The target is a bacterial cupin, a member of a protein family built around a small β-barrel. The site considered here combines short stretches of strand with neighboring loops and the end of the chain.

Target sequence: MQPLDDTERLVVNHKDGRYEPFALDGKEEAGQTVLQLDDAMPLGTGFHIYRMAPGAVTTAHEHPTGEHFYVIDGDLQDHDGYEYKAGDLVYLKPGSVHNSTTREGCTLVVFLEAAENTL

The starting binder is a helical minibinder of 92 residues: GELSPNLKKLALEQGEKHGFADVAKAVVEDASKEEVRAALKASGYTLNDVLAIIAQSELSLDQKKKIQKKFAKAAGLPPTDSFLDFFIKVHQ

This is the structural model for those sequences.
Amino acid sequence: MQPLDDTERLVVNHKDGRYEPFALDGKEEAGQTVLQLDDAMPLGTGFHIYRMAPGAVTTAHEHPTGEHFYVIDGDLQDHDGYEYKAGDLVYLKPGSVHNSTTREGCTLVVFLEAAENTL
Amino acid sequence: GELSPNLKKLALEQGEKHGFADVAKAVVEDASKEEVRAALKASGYTLNDVLAIIAQSELSLDQKKKIQKKFAKAAGLPPTDSFLDFFIKVHQ
């Protein structure tokens, strides 16, 4: 049985990783940071940790390949009134469009195959 | 929601003042959501940029919410009043 090579294992921890400001088209999204797992992928794609500061609002956006996310902690609400809570595992199917906010801040695990389209 | 003539005028004035005139025109003329989204892209503003500009304007709270609701609905994201209340609060 062969052990994994150092290049075969990518690991980040949401509590001590290096978060970067999230930006789309060179425009930083206020109060939103990403801990990227695979830096060969565009920022905010693949598996990553997404952190929103209290009062942050996402850009209104579409997920052409869908979005999976898990709420590690905090609160998250969509424009249509849906309220996510810690422990929720969520799938937004391809073509979904939403605008989200957090009152107290939140930390999410997110999986995106392709970058979101801003509206 | 249909905007009153006064609210349409105010929305168009915000568009002229802040550089989203074509977006405001598309919204008040009830263009398709595809046309509204294309106008947003062409303006260099996101929907949330436009909503934030309206939130920070000198309009009354009622005027802000009615105009924001029209813009967001026109882009395909009809919001709740609660969402807009919070959105305005955090952009003060």
């Amino acid at each position: 049985m062969q052990p994994l090579d150092d290049t075969e294992r990518l690991v980040v921890n949401h509590k001590d990783g290096r978060y970067e400001p999230f930006a789309l088209d060179g425009k930083e999204e206020a109060g939103q940071t990403v801990l990227q797992l695979d830096d060969a992928m565009p920022l905010g794609t693949g598996f990553h940790i997404y952190r929103m500061a209290p009062g942050a609002v996402t850009t209104a956006h579409e997920h052409p390949t869908g979005e999976h996310f898990y709420v590690i902690d905090g609160d998250l609400q969509d424009h249509d009134g849906y309220e996510y809570k810690a422990g929720d595992l969520v799938y937004l199917k391809p073509g979904s469009v939403h605008n989200s906010t957090t009152r107290e801040g939140c930390t999410l695990v997110v999986f995106l195959e392709a970058a979101e389209n801003t509206l | 929601g249909e905007l009153s003539p006064n609210l349409k005028k105010l929305a168009l004035e915000q568009g002229e003042k802040h550089g989203f005139a074509d977006v405001a025109k598309a919204v008040v003329e009830d263009a398709s959501k595809e046309e509204v989204r294309a106008a947003l892209k062409a303006s260099g503003y996101t929907l949330n940029d436009v909503l934030a500009i309206i939130a920070q304007s000198e309009l009354s709270l009622d005027q802000k919410k009615k105009i924001q609701k029209k813009f967001a609905k026109a882009a395909g994201l009809p919001p709740t009043d609660s969402f807009l209340d919070f959105f305005i609060k955090v952009h003060q």

Every structure and outcome here is a prediction, with no affinity measurement behind it. Each design adds mutations to the reference, the best binder so far, and is compared with it.

## Design 1

Summary for R37N with D49S: a large predicted setback. In the reference, the binder's Arg37 rests against the target's last residue, Leu119, and its Asp49 forms a salt bridge with target Lys27. The mutant has no reliable binding pose. Shortening both side chains and removing their charges may cost both contacts.

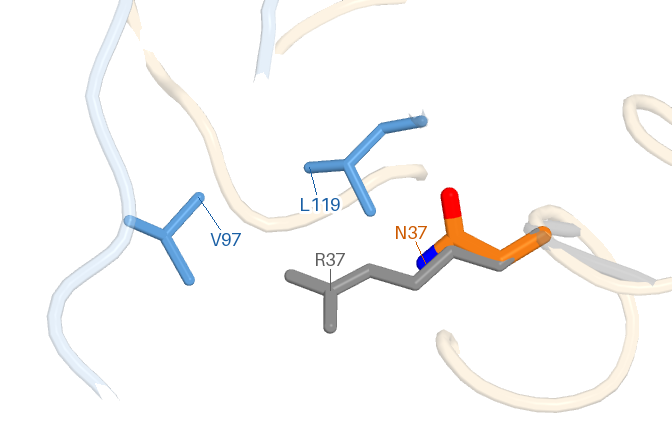
R37N overlaid on the reference pose near Val97 and Leu119, with the old side chain gray, the new one orange and target residues blue. Throughout, dashed lines are the polar contacts of just the one model drawn; the text follows the consensus of the predictions, so the two can differ.

## Design 2

In silico, Q63E with F83W should raise affinity for the target. Binder position 63, in helix 5, makes no lasting contact either way. In helix 6, Trp83 lies against target His79, Asn99 and Thr101, as Phe83 did. Its larger ring may cover that patch more fully, though the mutations are not tested separately. This design becomes the reference.

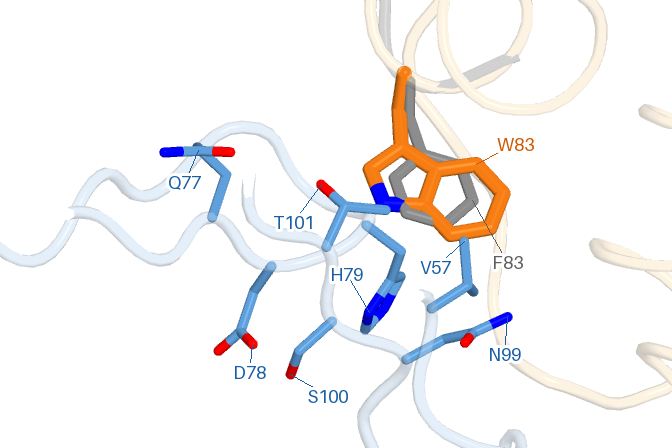
F83W beside target His79, Asn99 and Thr101.

## Design 3

L47N with P78L in the binder is expected to lower affinity sharply. Asn47, in helix 4, keeps the backbone hydrogen bond to target Leu119 but loses leucine's packing against Ala60, perhaps because an amide suits that nonpolar spot poorly. Binder Leu78 only grazes the target, as proline did, and may loosen its loop. New contacts elsewhere, including one from binder Trp83 to target Val57, do not compensate.

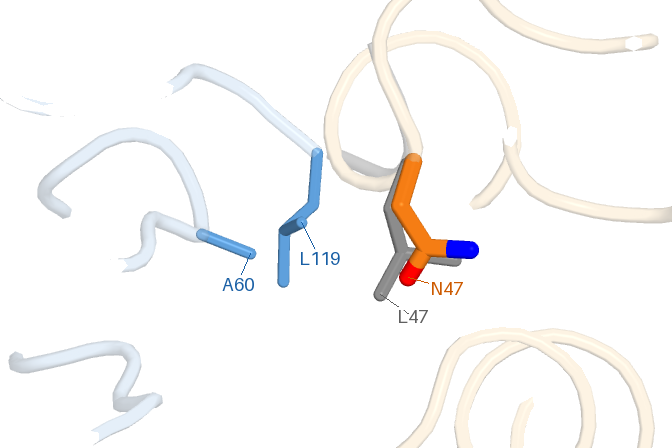
L47N with target Ala60 and Leu119.

## Design 4

The R37Q, W83F mutant looks like a long step backward in the model. Binder Gln37 only brushes target Leu119, where arginine packed against it. Phe83 keeps tryptophan's partners with a smaller ring. Reduced surface coverage at either position could explain the drop.

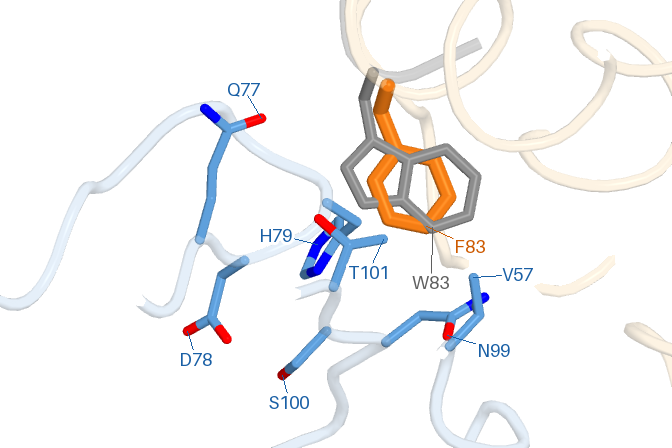
W83F beside target His79, Asn99 and Thr101.

## Design 5

With T46D, N48H and D49Q included, the binder is predicted to fall far short of the reference. No dependable pose emerges. Binder Thr46 was marginal, but Asn48 hydrogen-bonded to the target's Thr58 backbone and to Asn99 while packing on Thr59. Histidine may not fit that arrangement, and neutral Gln49 cannot form the salt bridge to target Lys27.

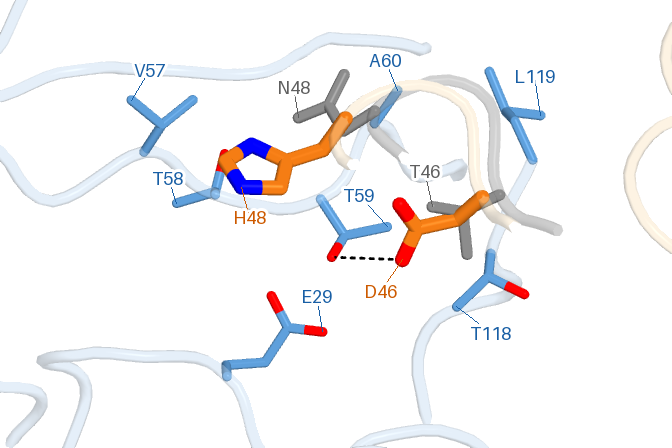
N48H and T46D near target Thr58, Thr59, Thr118 and Leu119.

## Design 6

Together, N48D, P78R and F87Y push predicted binding steeply downward. The pose is again unresolved. Aspartate matches the shape of the binder's Asn48 but cannot donate a hydrogen bond to a backbone carbonyl, a plausible liability. The design also replaces the loop proline near target His79 and adds a hydroxyl to the ring that rested on target Val57, so the cause is uncertain.

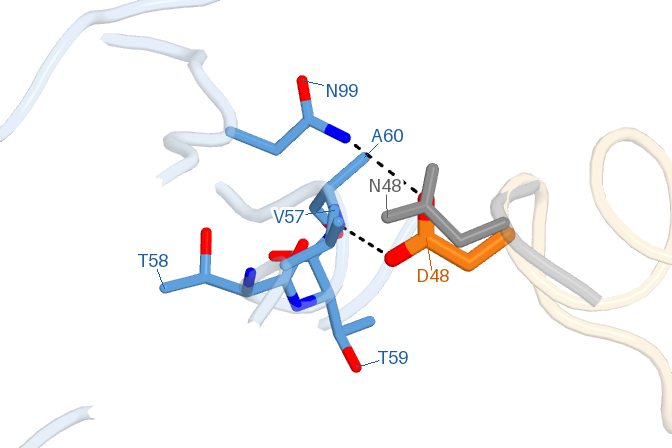
N48D near target Thr58, Thr59 and Asn99.

## Design 7

Summary for S82E with V90Q: a computed improvement. Binder Glu82 gives up serine's faint contact with target Arg103, while Gln90 lies against target Gly55, as valine did. Binder Trp83 now also reaches target Val57. Helix 6 may sit better, since both new residues favor helices more than the old ones, but the contacts do not settle this. The design becomes the reference.

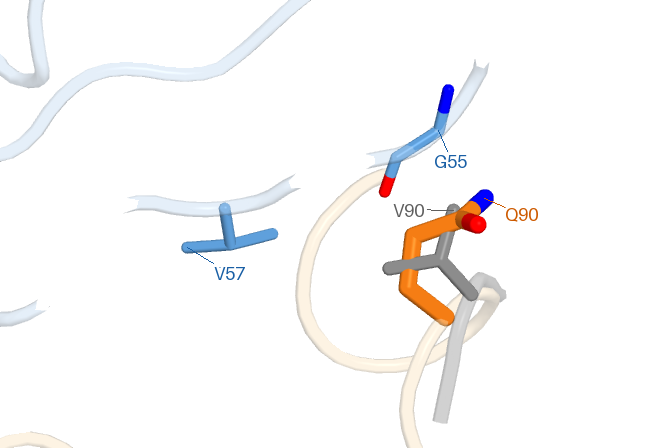
V90Q beside target Gly55 and Val57.

## Design 8

In silico, L47I with W83L should greatly lower affinity. No convincing pose remains. Leucine at binder position 83 lacks tryptophan's broad face and its ring NH, the likely donor in the reference's hydrogen bond to the target's Asn99 backbone. Ile47 stays nonpolar, but branches closer to the backbone and may fit less well against target Ala60.

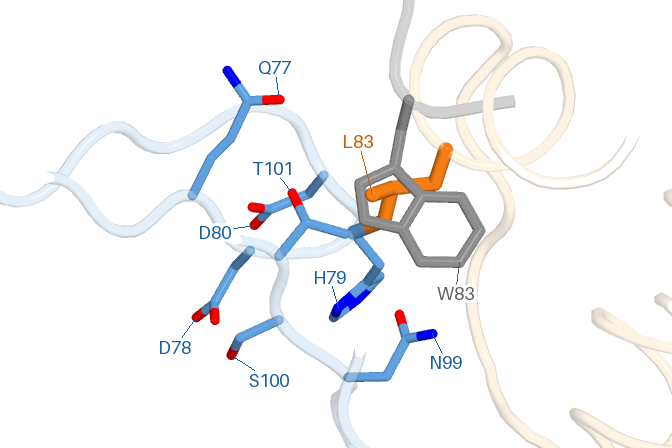
W83L near target His79, Asn99 and Thr101.

## Design 9

L77H, W83Y and Q90G are expected to weaken binding severely. The model cannot place this binder with confidence. Its loop residue Leu77 had nestled among target His79, Val97, His98 and Leu119, where polar histidine may fit poorly. Tyr83 also offers a smaller ring, and Gly90 removes the side chain beside target Gly55 and may destabilize the helix.

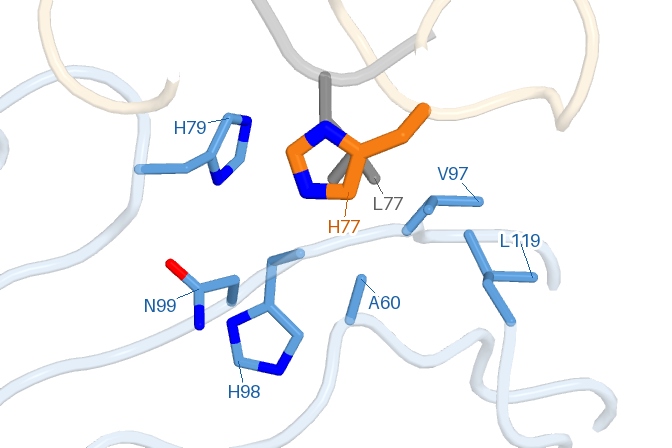
L77H among target His79, Val97, His98 and Leu119.

## Design 10

The L47M, L77V, F86R mutant looks like a major step backward in the prediction. Binder Met47 keeps the backbone bond but loses target Ala60, and Val77 no longer reaches target Leu119. Binder Phe86 had covered target Gly55, Thr101, Thr102 and Arg103. Arg86 instead hydrogen-bonds to target Gln77 and pairs with target Glu83, while lying close to the like-charged Arg103. Binder Glu82 also approaches that glutamate, and binder Asn48 stops packing on target Thr59. The new polar bonds apparently cannot repay the lost packing and added repulsion.

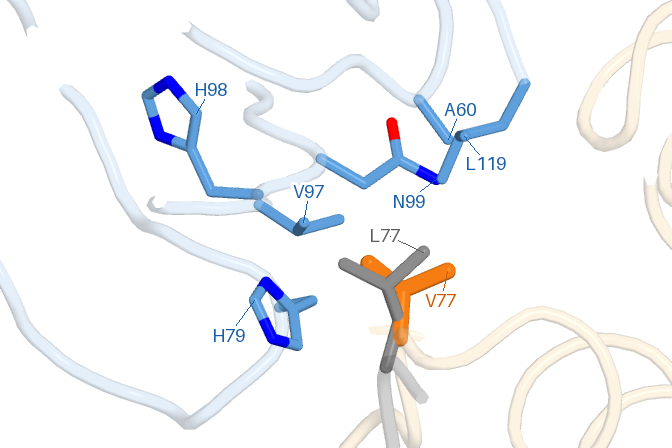
L77V near target His79, Val97, His98 and Leu119.

## Design 11

As long as L40E and F86R are included, the modelled binder badly underperforms the reference. It has no trustworthy pose. Arg86 again removes the binder's aromatic cover over the Thr101 to Arg103 stretch of the target. Binder Leu40 hardly touched target Leu119, but a charge there could disturb the binder's own packing around helix 3.

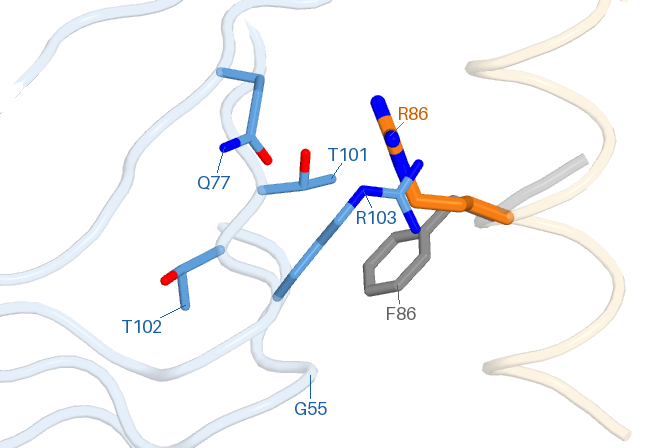
F86R overlaid on the reference pose near target Gly55, Thr101, Thr102 and Arg103.

## Design 12

E34K, I67L and A75Q push predicted binding upward. Binder positions 34 and 67 make no persistent target contact before or after, and Gln75 newly grazes target Val97 and Leu119. Binder Arg37 gains a salt bridge with target Glu62. Possibly removing the acid at position 34, one helical turn away, frees the arginine to reach it, although no mutation can be credited alone. This becomes the reference.

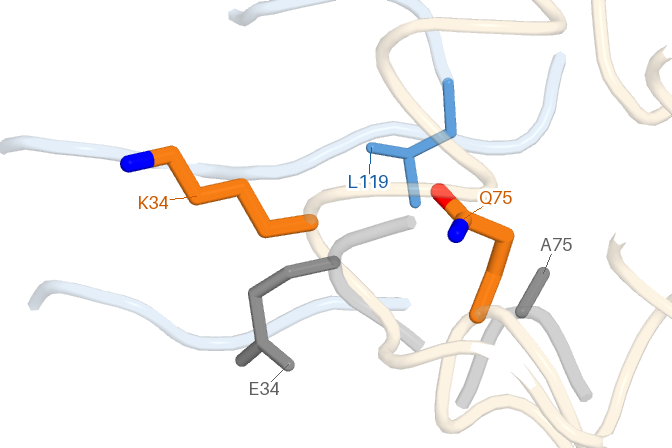
A75Q and E34K, shown with target Leu119.

## Design 13

Summary for D49E, L77R and T80D: a heavy predicted setback. No reliable pose is found. Glu49 keeps its charge but may be too long for the same pairing with target Lys27. Arg77 brings a charge to the spot leucine filled beside target Val97. Binder Thr80 had packed on target Asp80, so an aspartate there risks repulsion.

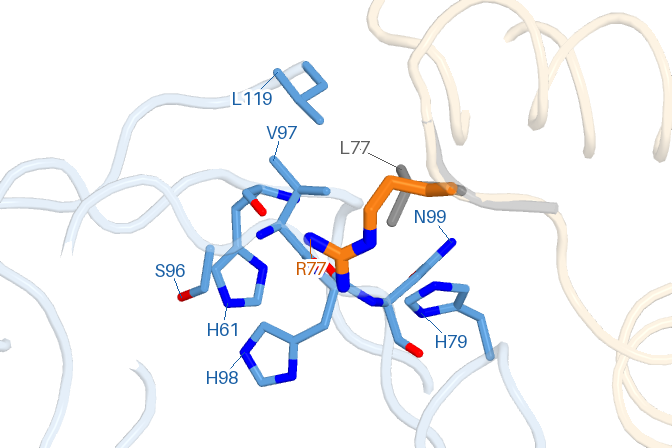
L77R overlaid on the reference pose near target His79, Val97 and His98.

## Design 14

In silico, D49N with H91Y should cut affinity substantially. Binder Asn49 keeps aspartate's size, but the salt bridge to target Lys27 fades to a glancing contact, suggesting that charge matters. Tyr91 loses histidine's slight touch on target Val57. Binder Thr46 gains packing on target Thr59, but Arg37 and Gln90 lose theirs on target Leu119 and Val57, respectively.

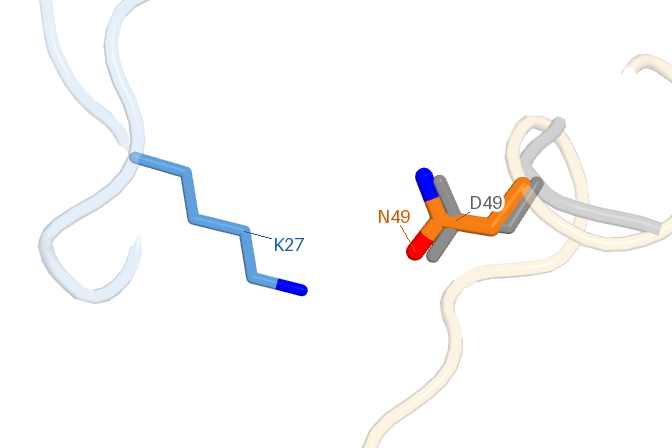
D49N beside target Lys27.

## Design 15

T80S with W83F in the binder is expected to lower affinity markedly. The pose becomes uncertain despite two conservative changes. Ser80 could still make the backbone hydrogen bond to target His79, but lacks a methyl group that may aid packing on target Asp80. Phe83 docked in the starting binder, so the smaller ring may be only part of the explanation.

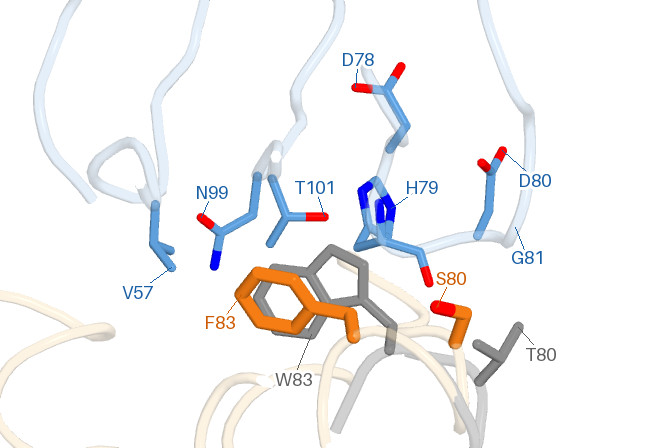
W83F and T80S overlaid on the reference pose near target His79, Asp80, Asn99 and Thr101.

## Design 16

The L47V, D49L mutant looks like a big step backward by computation. Binder Val47 retains the backbone bond to target Leu119 and now packs on it, but leaves Ala60. Leu49 loses the salt bridge to target Lys27 and finds no steady partner. Either loss could contribute.

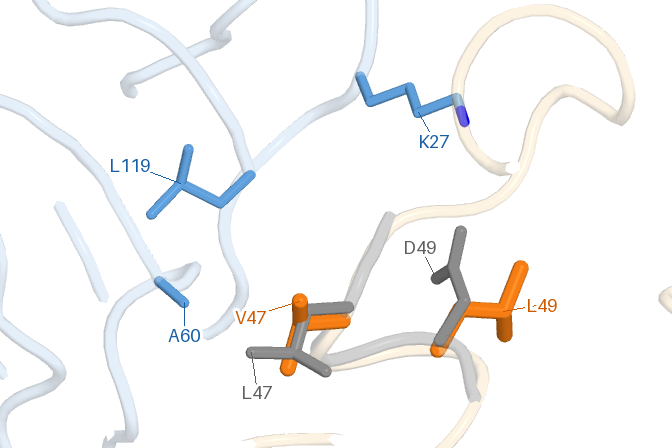
L47V and D49L with target Lys27, Ala60 and Leu119.

## The final binder

Design 12 is the best overall, with a confidently modelled interface and predicted binding far better than the start. It carries E34K, Q63E, I67L, A75Q, S82E, F83W and V90Q.

Final sequence: GELSPNLKKLALEQGEKHGFADVAKAVVEDASKKEVRAALKASGYTLNDVLAIIAQSELSLDEKKKLQKKFAKAQGLPPTDEWLDFFIKQHQ

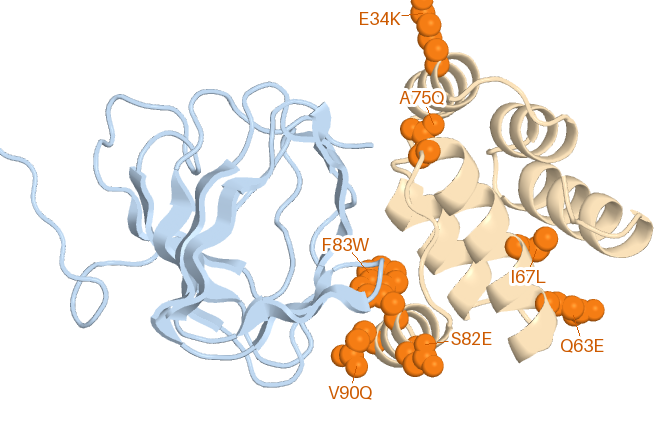
The final complex, target pale blue and binder pale orange, with side chains that differ from the start as orange spheres.

## What this target wants

Because mutations always came in groups, these preferences are inferences. In binder helix 4, the predictions favor Leu47 against target Ala60, the Asn48 amide bonding to Thr58 and Asn99, and a short acid, Asp49, facing Lys27. In helix 3, they favor the long, positive Arg37, which reaches target Glu62 and Leu119.

In the binder's loop, they favor nonpolar Leu77 against target His79, Val97 and His98, and Thr80 beside target His79 and Asp80. Along helix 6, they favor aromatic rings: Trp83 over target Val57, His79, Asn99 and Thr101, Phe86 over Gly55 and Thr101 to Arg103, and Phe87 on Val57, with Gln90 at the edge.

The predictions disfavor designs that shrink these side chains, neutralize Asp49, or put charges at binder positions 77 or 86. Apart from the larger ring at position 83, the favored mutations lie at the rim of the interface or away from it, leaving its central contacts in place.